A binder for this site had to cover a greasy patch of phenylalanines and leucines, spread over helices and a strand, while accommodating the acids, amides and lysines around it. Burying hydrocarbon generally pays when the shapes match, whereas burying a polar group costs energy unless it finds a partner. The site belonged to SycN, a type III secretion chaperone from Pseudoalteromonas, and the binder was a nanobody of 116 residues.

The target sequence was: MTDWLESSLDGFLAKLGLPMQPWQSSPHLSLQFDGDITCEISVLDSQLMVSFLTPIVLSSQTQVLAYLTKMNPIHFQKGQFFRYHWYQNQAIVQLNLAHEEVTEIALEQAFTALLNESQTIKAL

The starting nanobody was: EVQLVESGGGQVETGGSLRLSCQASGSISNLAFMAWFRQRPGKEREFVATIWIKSGTTTYGSSVKGRFTISRDNAKSTVYLQMNSLKPEDTAVYYCYAFKLGSSSWGQGTQVTVSS

Predicted structure:
């Protein structure tokens, strides 16, 4: 893990009011907010993975599953796209960044894009 | 918890402009970002625009990009939404949103009506 990657991650966390993270020994962070949404950040060998997990009430699950299936290949924009998963009554929206693409601004944009998509899913 | 008050809504003709304001009850310097959402008639609340308070980084919903501009004035604890080239489908209640980890807030909303 490079100094730039850790610096960018910790600079972003500071904007959320969080302390520096020991990324080398603990390359995963889970944040719960907005009542029920979880943001997970994982440092993988070549990529940073940012996921938003949104619990879906039983009455909405069919609509949400249809949405996730419809939207998966459609969200390609300028080298950025969402991946959609379903796990244990949760809709998962995910972005991956190559380590060299990680900046504080890129993290802000990724967090915002994921939050906005999770709010869309929550509203279905 | 930060309290948010929207203003500047009203009725405007297609092609017109409006500027919404959202004033926070305290300093916004400790927030991560502020945003605008809207709820169109018969629809669920949807994202419009976001501004990160410290960096100024902005993001827009695809239906408003190029027409709407979000901005902030930290000294006034206020975020703005400049809405240009308004269309009837922009008719909605617009809500201000403030995000800080562990605490988020919604305003009461301001009605925007775009007539044909």
């Amino acid at each position: 893990m490079t100094d730039w990657l850790e610096s960018s991650l910790d600079g972003f966390l500071a904007k959320l009011g969080l302390p520096m993270q020991p990324w080398q020994s603990s390359p995963h962070l889970s944040l719960q907010f907005d009542g029920d949404i979880t943001c997970e950040i994982s440092v993988l060998d070549s990529q940073l993975m940012v996921s938003f997990l949104t619990p879906i009430v039983l009455s909405s699950q069919t609509q949400v599953l249809a949405y996730l299936t419809k939207m998966n290949p459609i969200h390609f924009q300028k080298g950025q796209f969402f991946r959609y998963h379903w796990y244990q009554n949760q809709a998962i929206v995910q972005l991956n960044l190559a380590h060299e693409e990680v900046t504080e601004i890129a993290l802000e944009q990724a967090f915002t894009a994921l939050l906005n998509e999770s709010q869309t899913i929550k509203a279905l | 918890e930060v309290q948010l008050v929207e203003s500047g809504g009203g009725q405007v003709e297609t092609g017109g402009s409006l500027r919404l304001s959202c004033q926070a009850s305290g300093s916004i310097s400790n927030l991560a970002f502020m945003a605008w959402f809207r709820q169109r008639p018969g629809k669920e609340r949807e994202f419009v625009a976001t501004i990160w308070i410290k960096s100024g980084t902005t993001t827009y919903g695809s239906s408003v990009k190029g027409r709407f501009t979000i901005s902030r004035d930290n000294a006034k604890s206020t975020v703005y939404l400049q809405m240009n080239s308004l269309k009837p489908e922009d008719t909605a209640v617009y809500y201000c949103y403030a995000f800080k980890l562990g605490s988020s807030s919604w305003g009461q909303g301001t009605q925007v009506t775009v007539s044909s």

All the structures and binding outcomes here were predicted by computation, and none was measured. Numbering ran sequentially along each chain rather than by an antibody scheme.

At the outset, the binder's W52, in CDR2, lay against target F12, K15, L16, E108 and F111 and hydrogen-bonded to T112. From CDR3, binder F99 and L101 met the target's F33. The binder had an F33 of its own, in CDR1, resting on target F111 and L115. Each variant was built on the best design so far, which I'll call the working design.

We began with F99->L, and the predicted effect was unfavorable for binding. The binder's phenylalanine had sat against target F33 and F111, and with leucine the complex could not be placed reliably. A flat ring probably suited those aromatic neighbors better than a smaller, branched side chain.

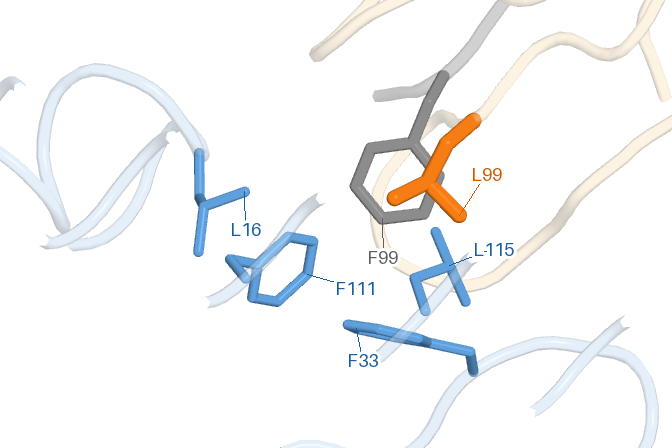
F99->L beside target L16, F33, F111 and L115, with the old side chain gray, the new one orange and target residues blue. Here and below, any dashes link polar atoms that lie close in one sampled model; only those that persist from model to model count as bonds in the text.

Adding L101->V to the binder was expected to make binding no different. Leucine had touched target L18 and F33, and valine kept both while also reaching L16. This hydrophobic spot apparently accepted either aliphatic shape, and the working design kept its leucine.

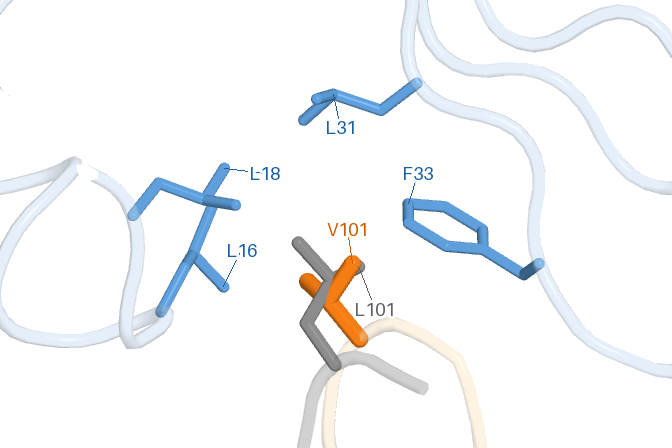
L101->V with target L16, L18, L31 and F33.

After S104->N, in CDR3, the computed affinity was about the same. Serine had hydrogen-bonded to target D34, whereas asparagine only grazed it. That bond may have been worth little here, perhaps because water could replace it. Serine stayed.

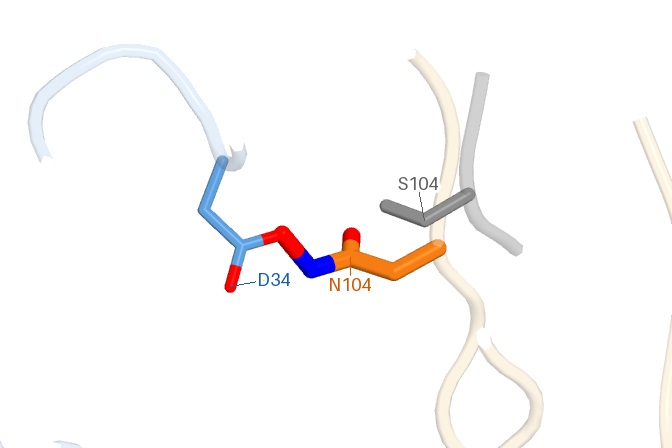
S104->N beside target D34.

By the model's reckoning, W52->N/L101->M was a far weaker binder than the working design. No dependable pose emerged. Asparagine could hardly cover the helical surface that the binder's tryptophan had, which made it the likelier culprit, although the simultaneous change beside target L18 and F33 prevented a firm assignment.

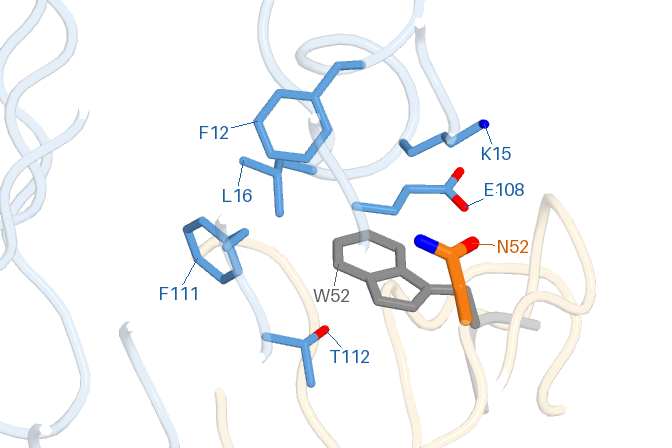
W52->N, overlaid on the earlier pose, with target F12, K15, L16, E108, F111 and T112.

For T57->G/Y97->F, the modelled effect was unfavorable. Binder T57, in CDR2, had hydrogen-bonded to target E108, while Y97, in CDR3, had just brushed target D34. Each mutation removed a hydroxyl, and glycine may also have loosened its loop, but the variant's placement was too uncertain to say which mattered.

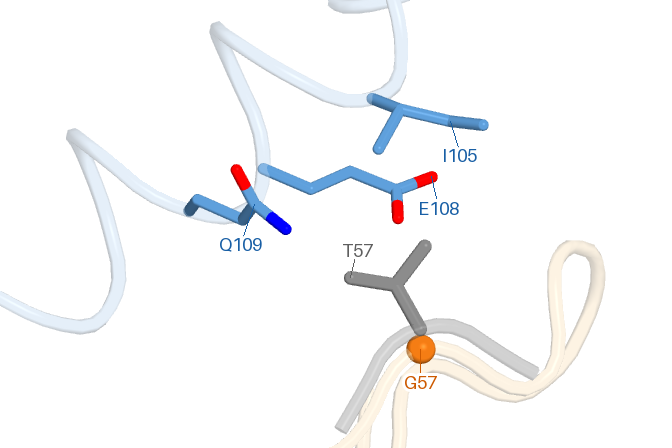
T57->G with target I105, E108 and Q109.

Introducing T50->S, in CDR2, was predicted to tighten binding. Threonine had pressed against target T112, and serine, lacking the methyl group, scarcely reached it. Meanwhile binder T57 gained packing against target E108, so the loop may have settled more comfortably. This became the working design.

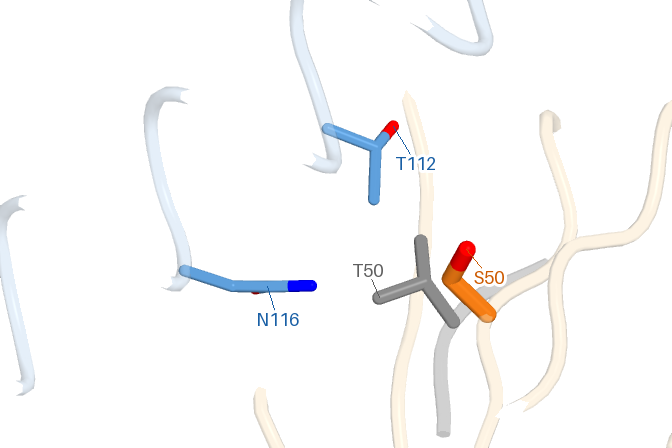
T50->S beside target T112 and N116.

After W52->F/T57->S, the predicted affinity was far lower. In the working design, the binder's tryptophan had hydrogen-bonded to target T112 and the backbone of E108, and binder T57 had both bonded to and leaned on E108. The variant had no trustworthy pose. Both mutations looked conservative, yet together they removed surface area and the indole's hydrogen-bond donor.

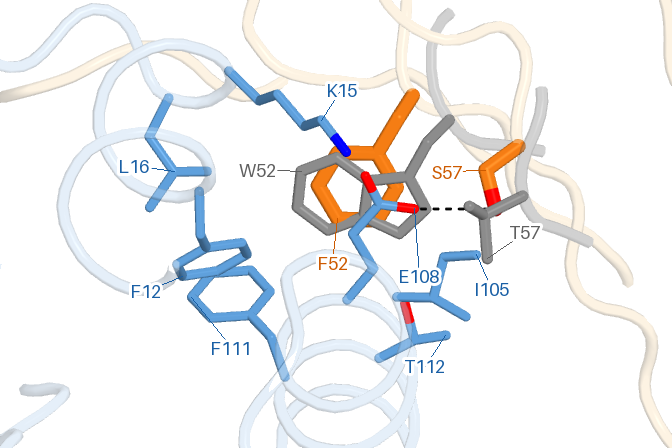
W52->F/T57->S with target F12, K15, L16, I105, E108, F111 and T112.

The model judged F99->Q a far weaker binder than the working design. The binder's ring had nestled among target F33, F111 and L115, and glutamine gave no convincing complex. Presumably those side chains offered a polar amide nothing in exchange for the water it would shed.

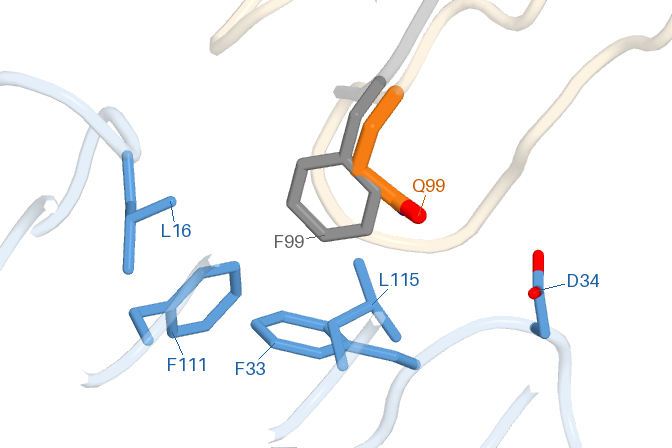
F99->Q with target L16, F33, D34, F111 and L115.

Next came S50->P/G102->E, with a favorable predicted effect. Proline restored packing on target T112, while in CDR3 the glutamate made no lasting contact where glycine had skimmed target F33. Binder F33 and W52 now also rested on T112, though W52 lost its hydrogen bond there, and binder F37 and F99 drew away from target N116 and L115, respectively. Snugger packing around T112 was a plausible cause, but neither mutation was tested alone. Both were carried forward.

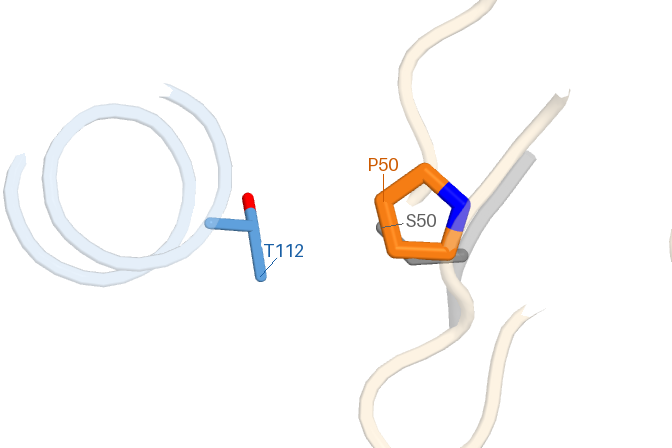
S50->P beside target T112.

Putting L101->Y into the binder was expected to weaken binding. Leucine had lain against target L18 and F33; tyrosine kept L18 but traded F33 for L31. The long, rigid ring may have been a poor fit for the space beside the target's phenylalanine.

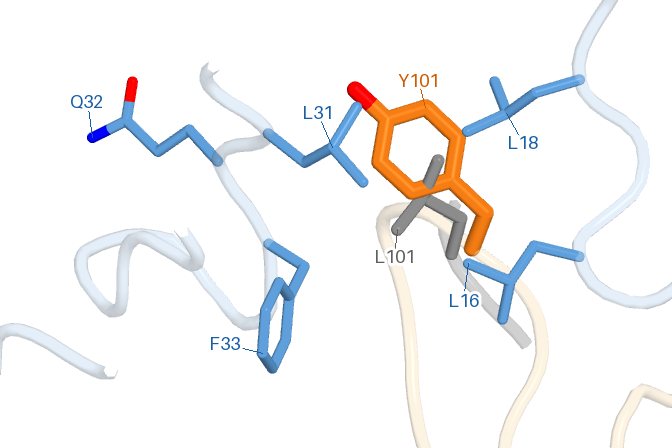
L101->Y with target L16, L18, L31, Q32 and F33.

With L101->M/S103->G, the computed affinity was higher. Methionine held on to target F33 and exchanged L18 for L16. Glycine lightly touched target D34, where serine had made no consistent contact, and over in CDR2, binder K54 came to rest on target K15. A flexible side chain, a more pliable CDR3 backbone, or both could have helped. The pair joined the working design.

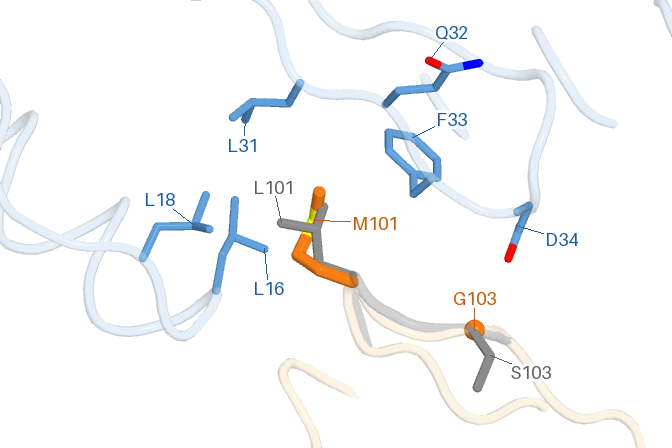
L101->M/S103->G with target L16, L18, L31, Q32, F33 and D34.

By the model's estimate, F33->Y/W52->K bound far more weakly than the working design. Binder F33 had covered target F111, T112 and L115, adjoining the tryptophan's broad footprint, and the variant could not be positioned with confidence. Bringing a hydroxyl and a charge to this largely nonpolar surface was probably costly, though their shares could not be separated.

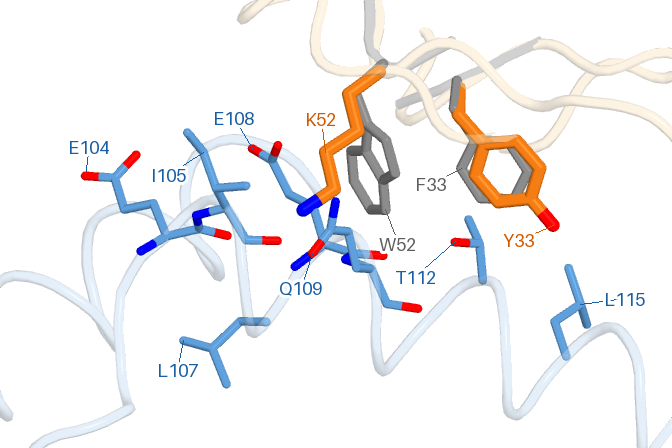
F33->Y/W52->K, overlaid on the earlier pose, with target E104, I105, L107, E108, Q109, T112 and L115.

For A32->F/T57->L, the computed effect was strongly unfavorable. Binder A32, in CDR1, had only grazed target K15 and L16, while T57 had bonded to target E108 and lain against E108 and Q109. No reliable pose remained. Phenylalanine may have crowded the helix, and leucine's side chain could not supply the hydrogen bond.

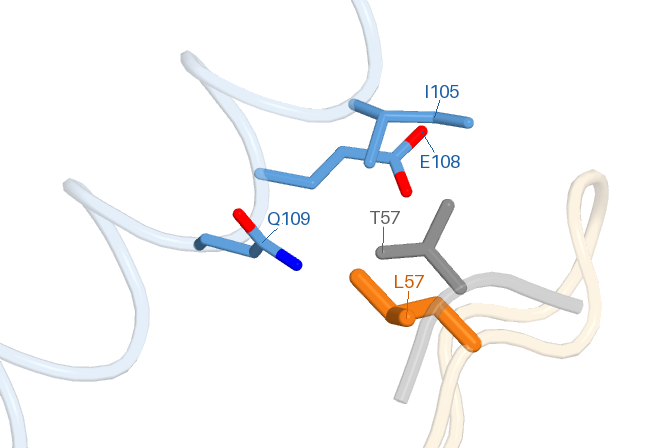
T57->L with target I105, E108 and Q109.

Adding F99->Y was predicted to make binding much weaker. Tyrosine still met target F33 and F111, as phenylalanine had, but binder W52 and K54 both lost their packing on target K15. The extra hydroxyl may have been hard to bury, shifting the binder enough to disturb CDR2.

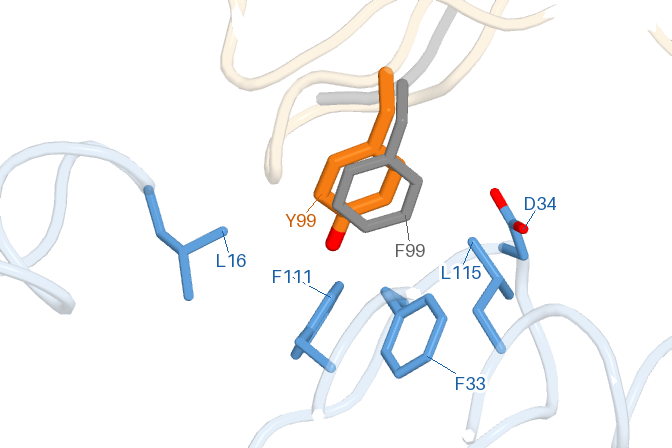
F99->Y with target L16, F33, D34, F111 and L115.

After Y97->R/G103->K, the modelled affinity was far lower. Binder Y97 had by now settled on target L115, and G103 had sat at the edge of target D34. Despite that nearby acid, the added positive charges yielded no credible pose. Losing the ring, losing glycine's flexibility or burying charge could each have contributed.

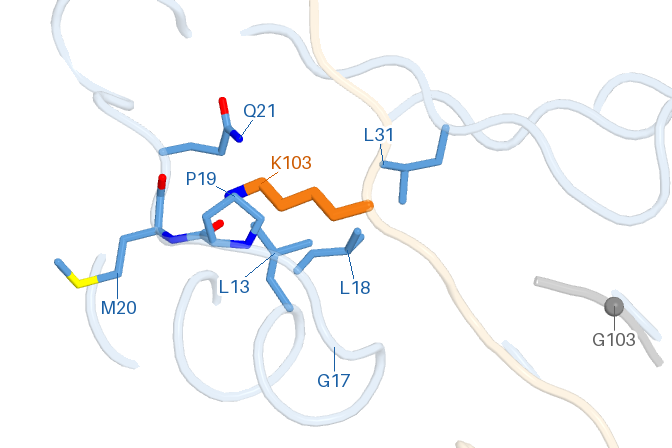
G103->K, overlaid on the earlier pose, with target L13, G17, L18, P19, M20, Q21 and L31.

Tried again in this background, F99->L was reckoned by the model a far weaker binder than the working design. Leucine retained the contacts with target F33 and F111. However, binder W52 lost its bond to the target's E108 backbone and its packing on T112, and binder K54 left target K15. New packing of binder S104 on target D34 did not compensate. The ring at 99 seemed to help seat the whole interface.

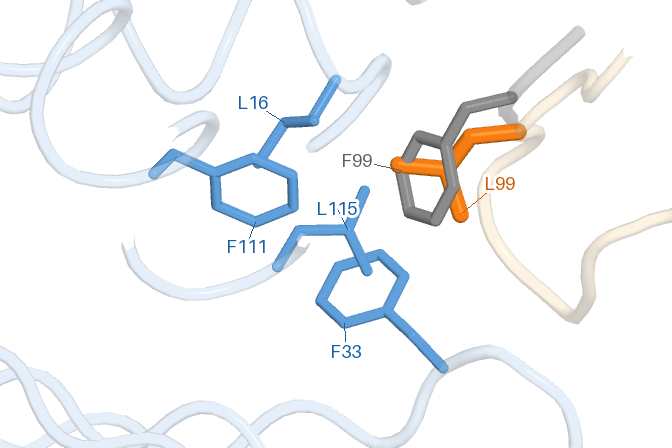
F99->L with target L16, F33, F111 and L115.

The predicted effect of W52->F/M101->L was strongly unfavorable. The binder's tryptophan had spanned the target's helices and its methionine had touched target L16 and F33, but the variant's position was uncertain. Because leucine at 101 had served in earlier working designs, suspicion fell mainly on the smaller ring at 52, which could not bond to the target's E108 backbone.

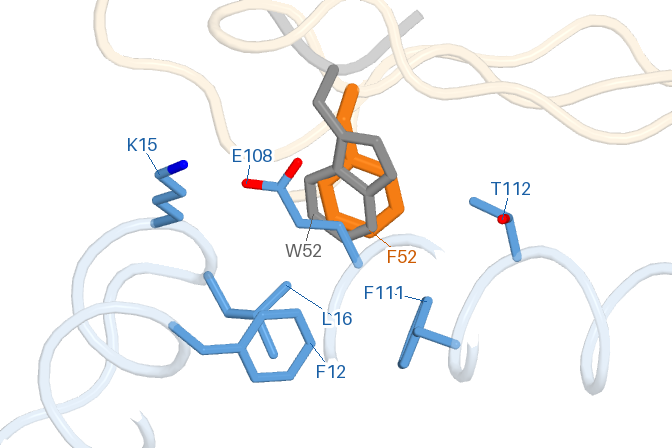
W52->F with target F12, K15, L16, E108, F111 and T112.

Introducing T57->Y was expected to make binding weaker. Tyrosine kept threonine's packing on target E108 and Q109 and extended to I105, while binder F99 picked up target L16. Yet the hydrogen bond from position 57 to target E108 disappeared, as did the one from binder W52 to that residue's backbone. The added contact apparently did not repay those polar losses.

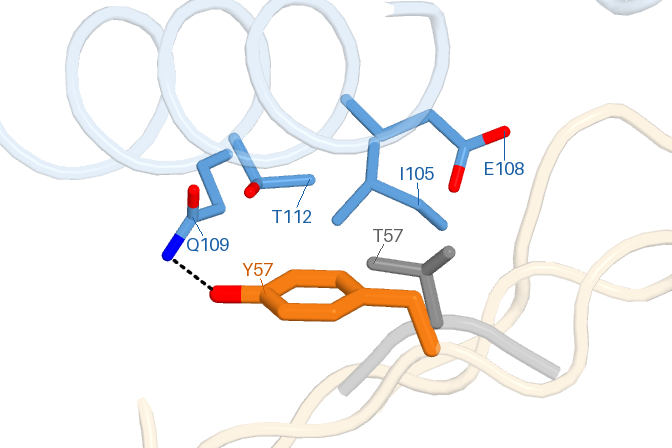
T57->Y with target I105, E108, Q109 and T112.

After M101->F/S104->A, the computed affinity was much lower. Phenylalanine kept target F33 but moved from L16 to L18 and L31, recalling tyrosine's shift toward L31. Alanine lost the side-chain and backbone hydrogen bonds that binder S104 had made with target D34. Either change could have unsettled CDR3, and neither was kept.

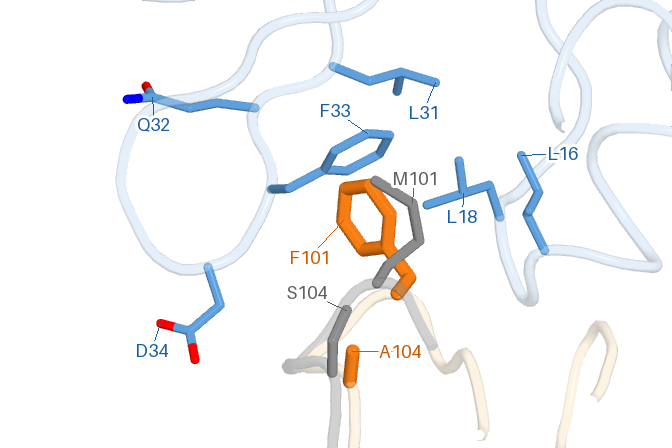
M101->F/S104->A with target L16, L18, L31, Q32, F33 and D34.

The best design overall therefore carried T50->P/L101->M/G102->E/S103->G, with the proline reached by way of serine. It was predicted to bind far better than the starting nanobody, and its interface was modelled with confidence.

Its sequence was: EVQLVESGGGQVETGGSLRLSCQASGSISNLAFMAWFRQRPGKEREFVAPIWIKSGTTTYGSSVKGRFTISRDNAKSTVYLQMNSLKPEDTAVYYCYAFKMEGSSWGQGTQVTVSS

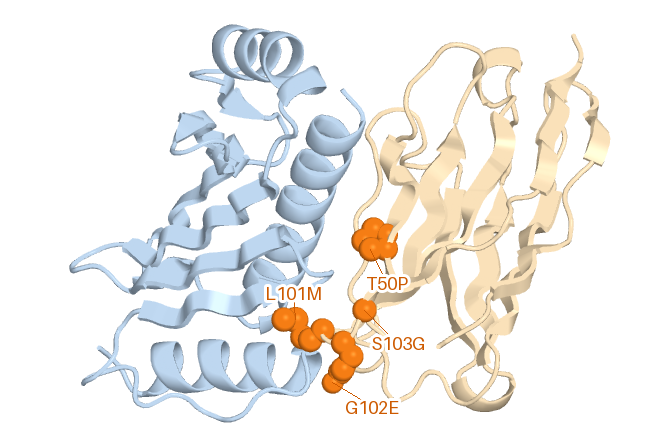
The whole final complex, with the target pale blue, the binder pale orange and side chains that differ from the start as orange spheres.

So what did this target want from a binder? The predictions favored an aromatic core, with binder W52 spanning the helices and bonding to the target's E108 backbone, binder F33 over target F111, T112 and L115, and binder F99 against target F33 and F111. The evidence was cleanest at 99, where leucine, glutamine and tyrosine each lost ground on their own. Every replacement of W52 fared much worse, though always alongside another mutation, and binder F33 was never changed alone.

Around that core, the predictions favored a compact residue at binder position 50, next to target T112, and a nonaromatic hydrophobic one at 101. Proline and methionine filled those places in the best design, accompanied by E102 and G103. At the polar rim, the favored design kept small hydroxyl side chains, with binder S55 and T57 bonding to target E108 and binder S104 to target D34, although asparagine was tolerated at 104 early on. The changes to avoid, as modelled, were shrinking the core rings, bringing polar or charged groups onto the greasy patch, and placing bulky aromatics at binder positions 57 or 101.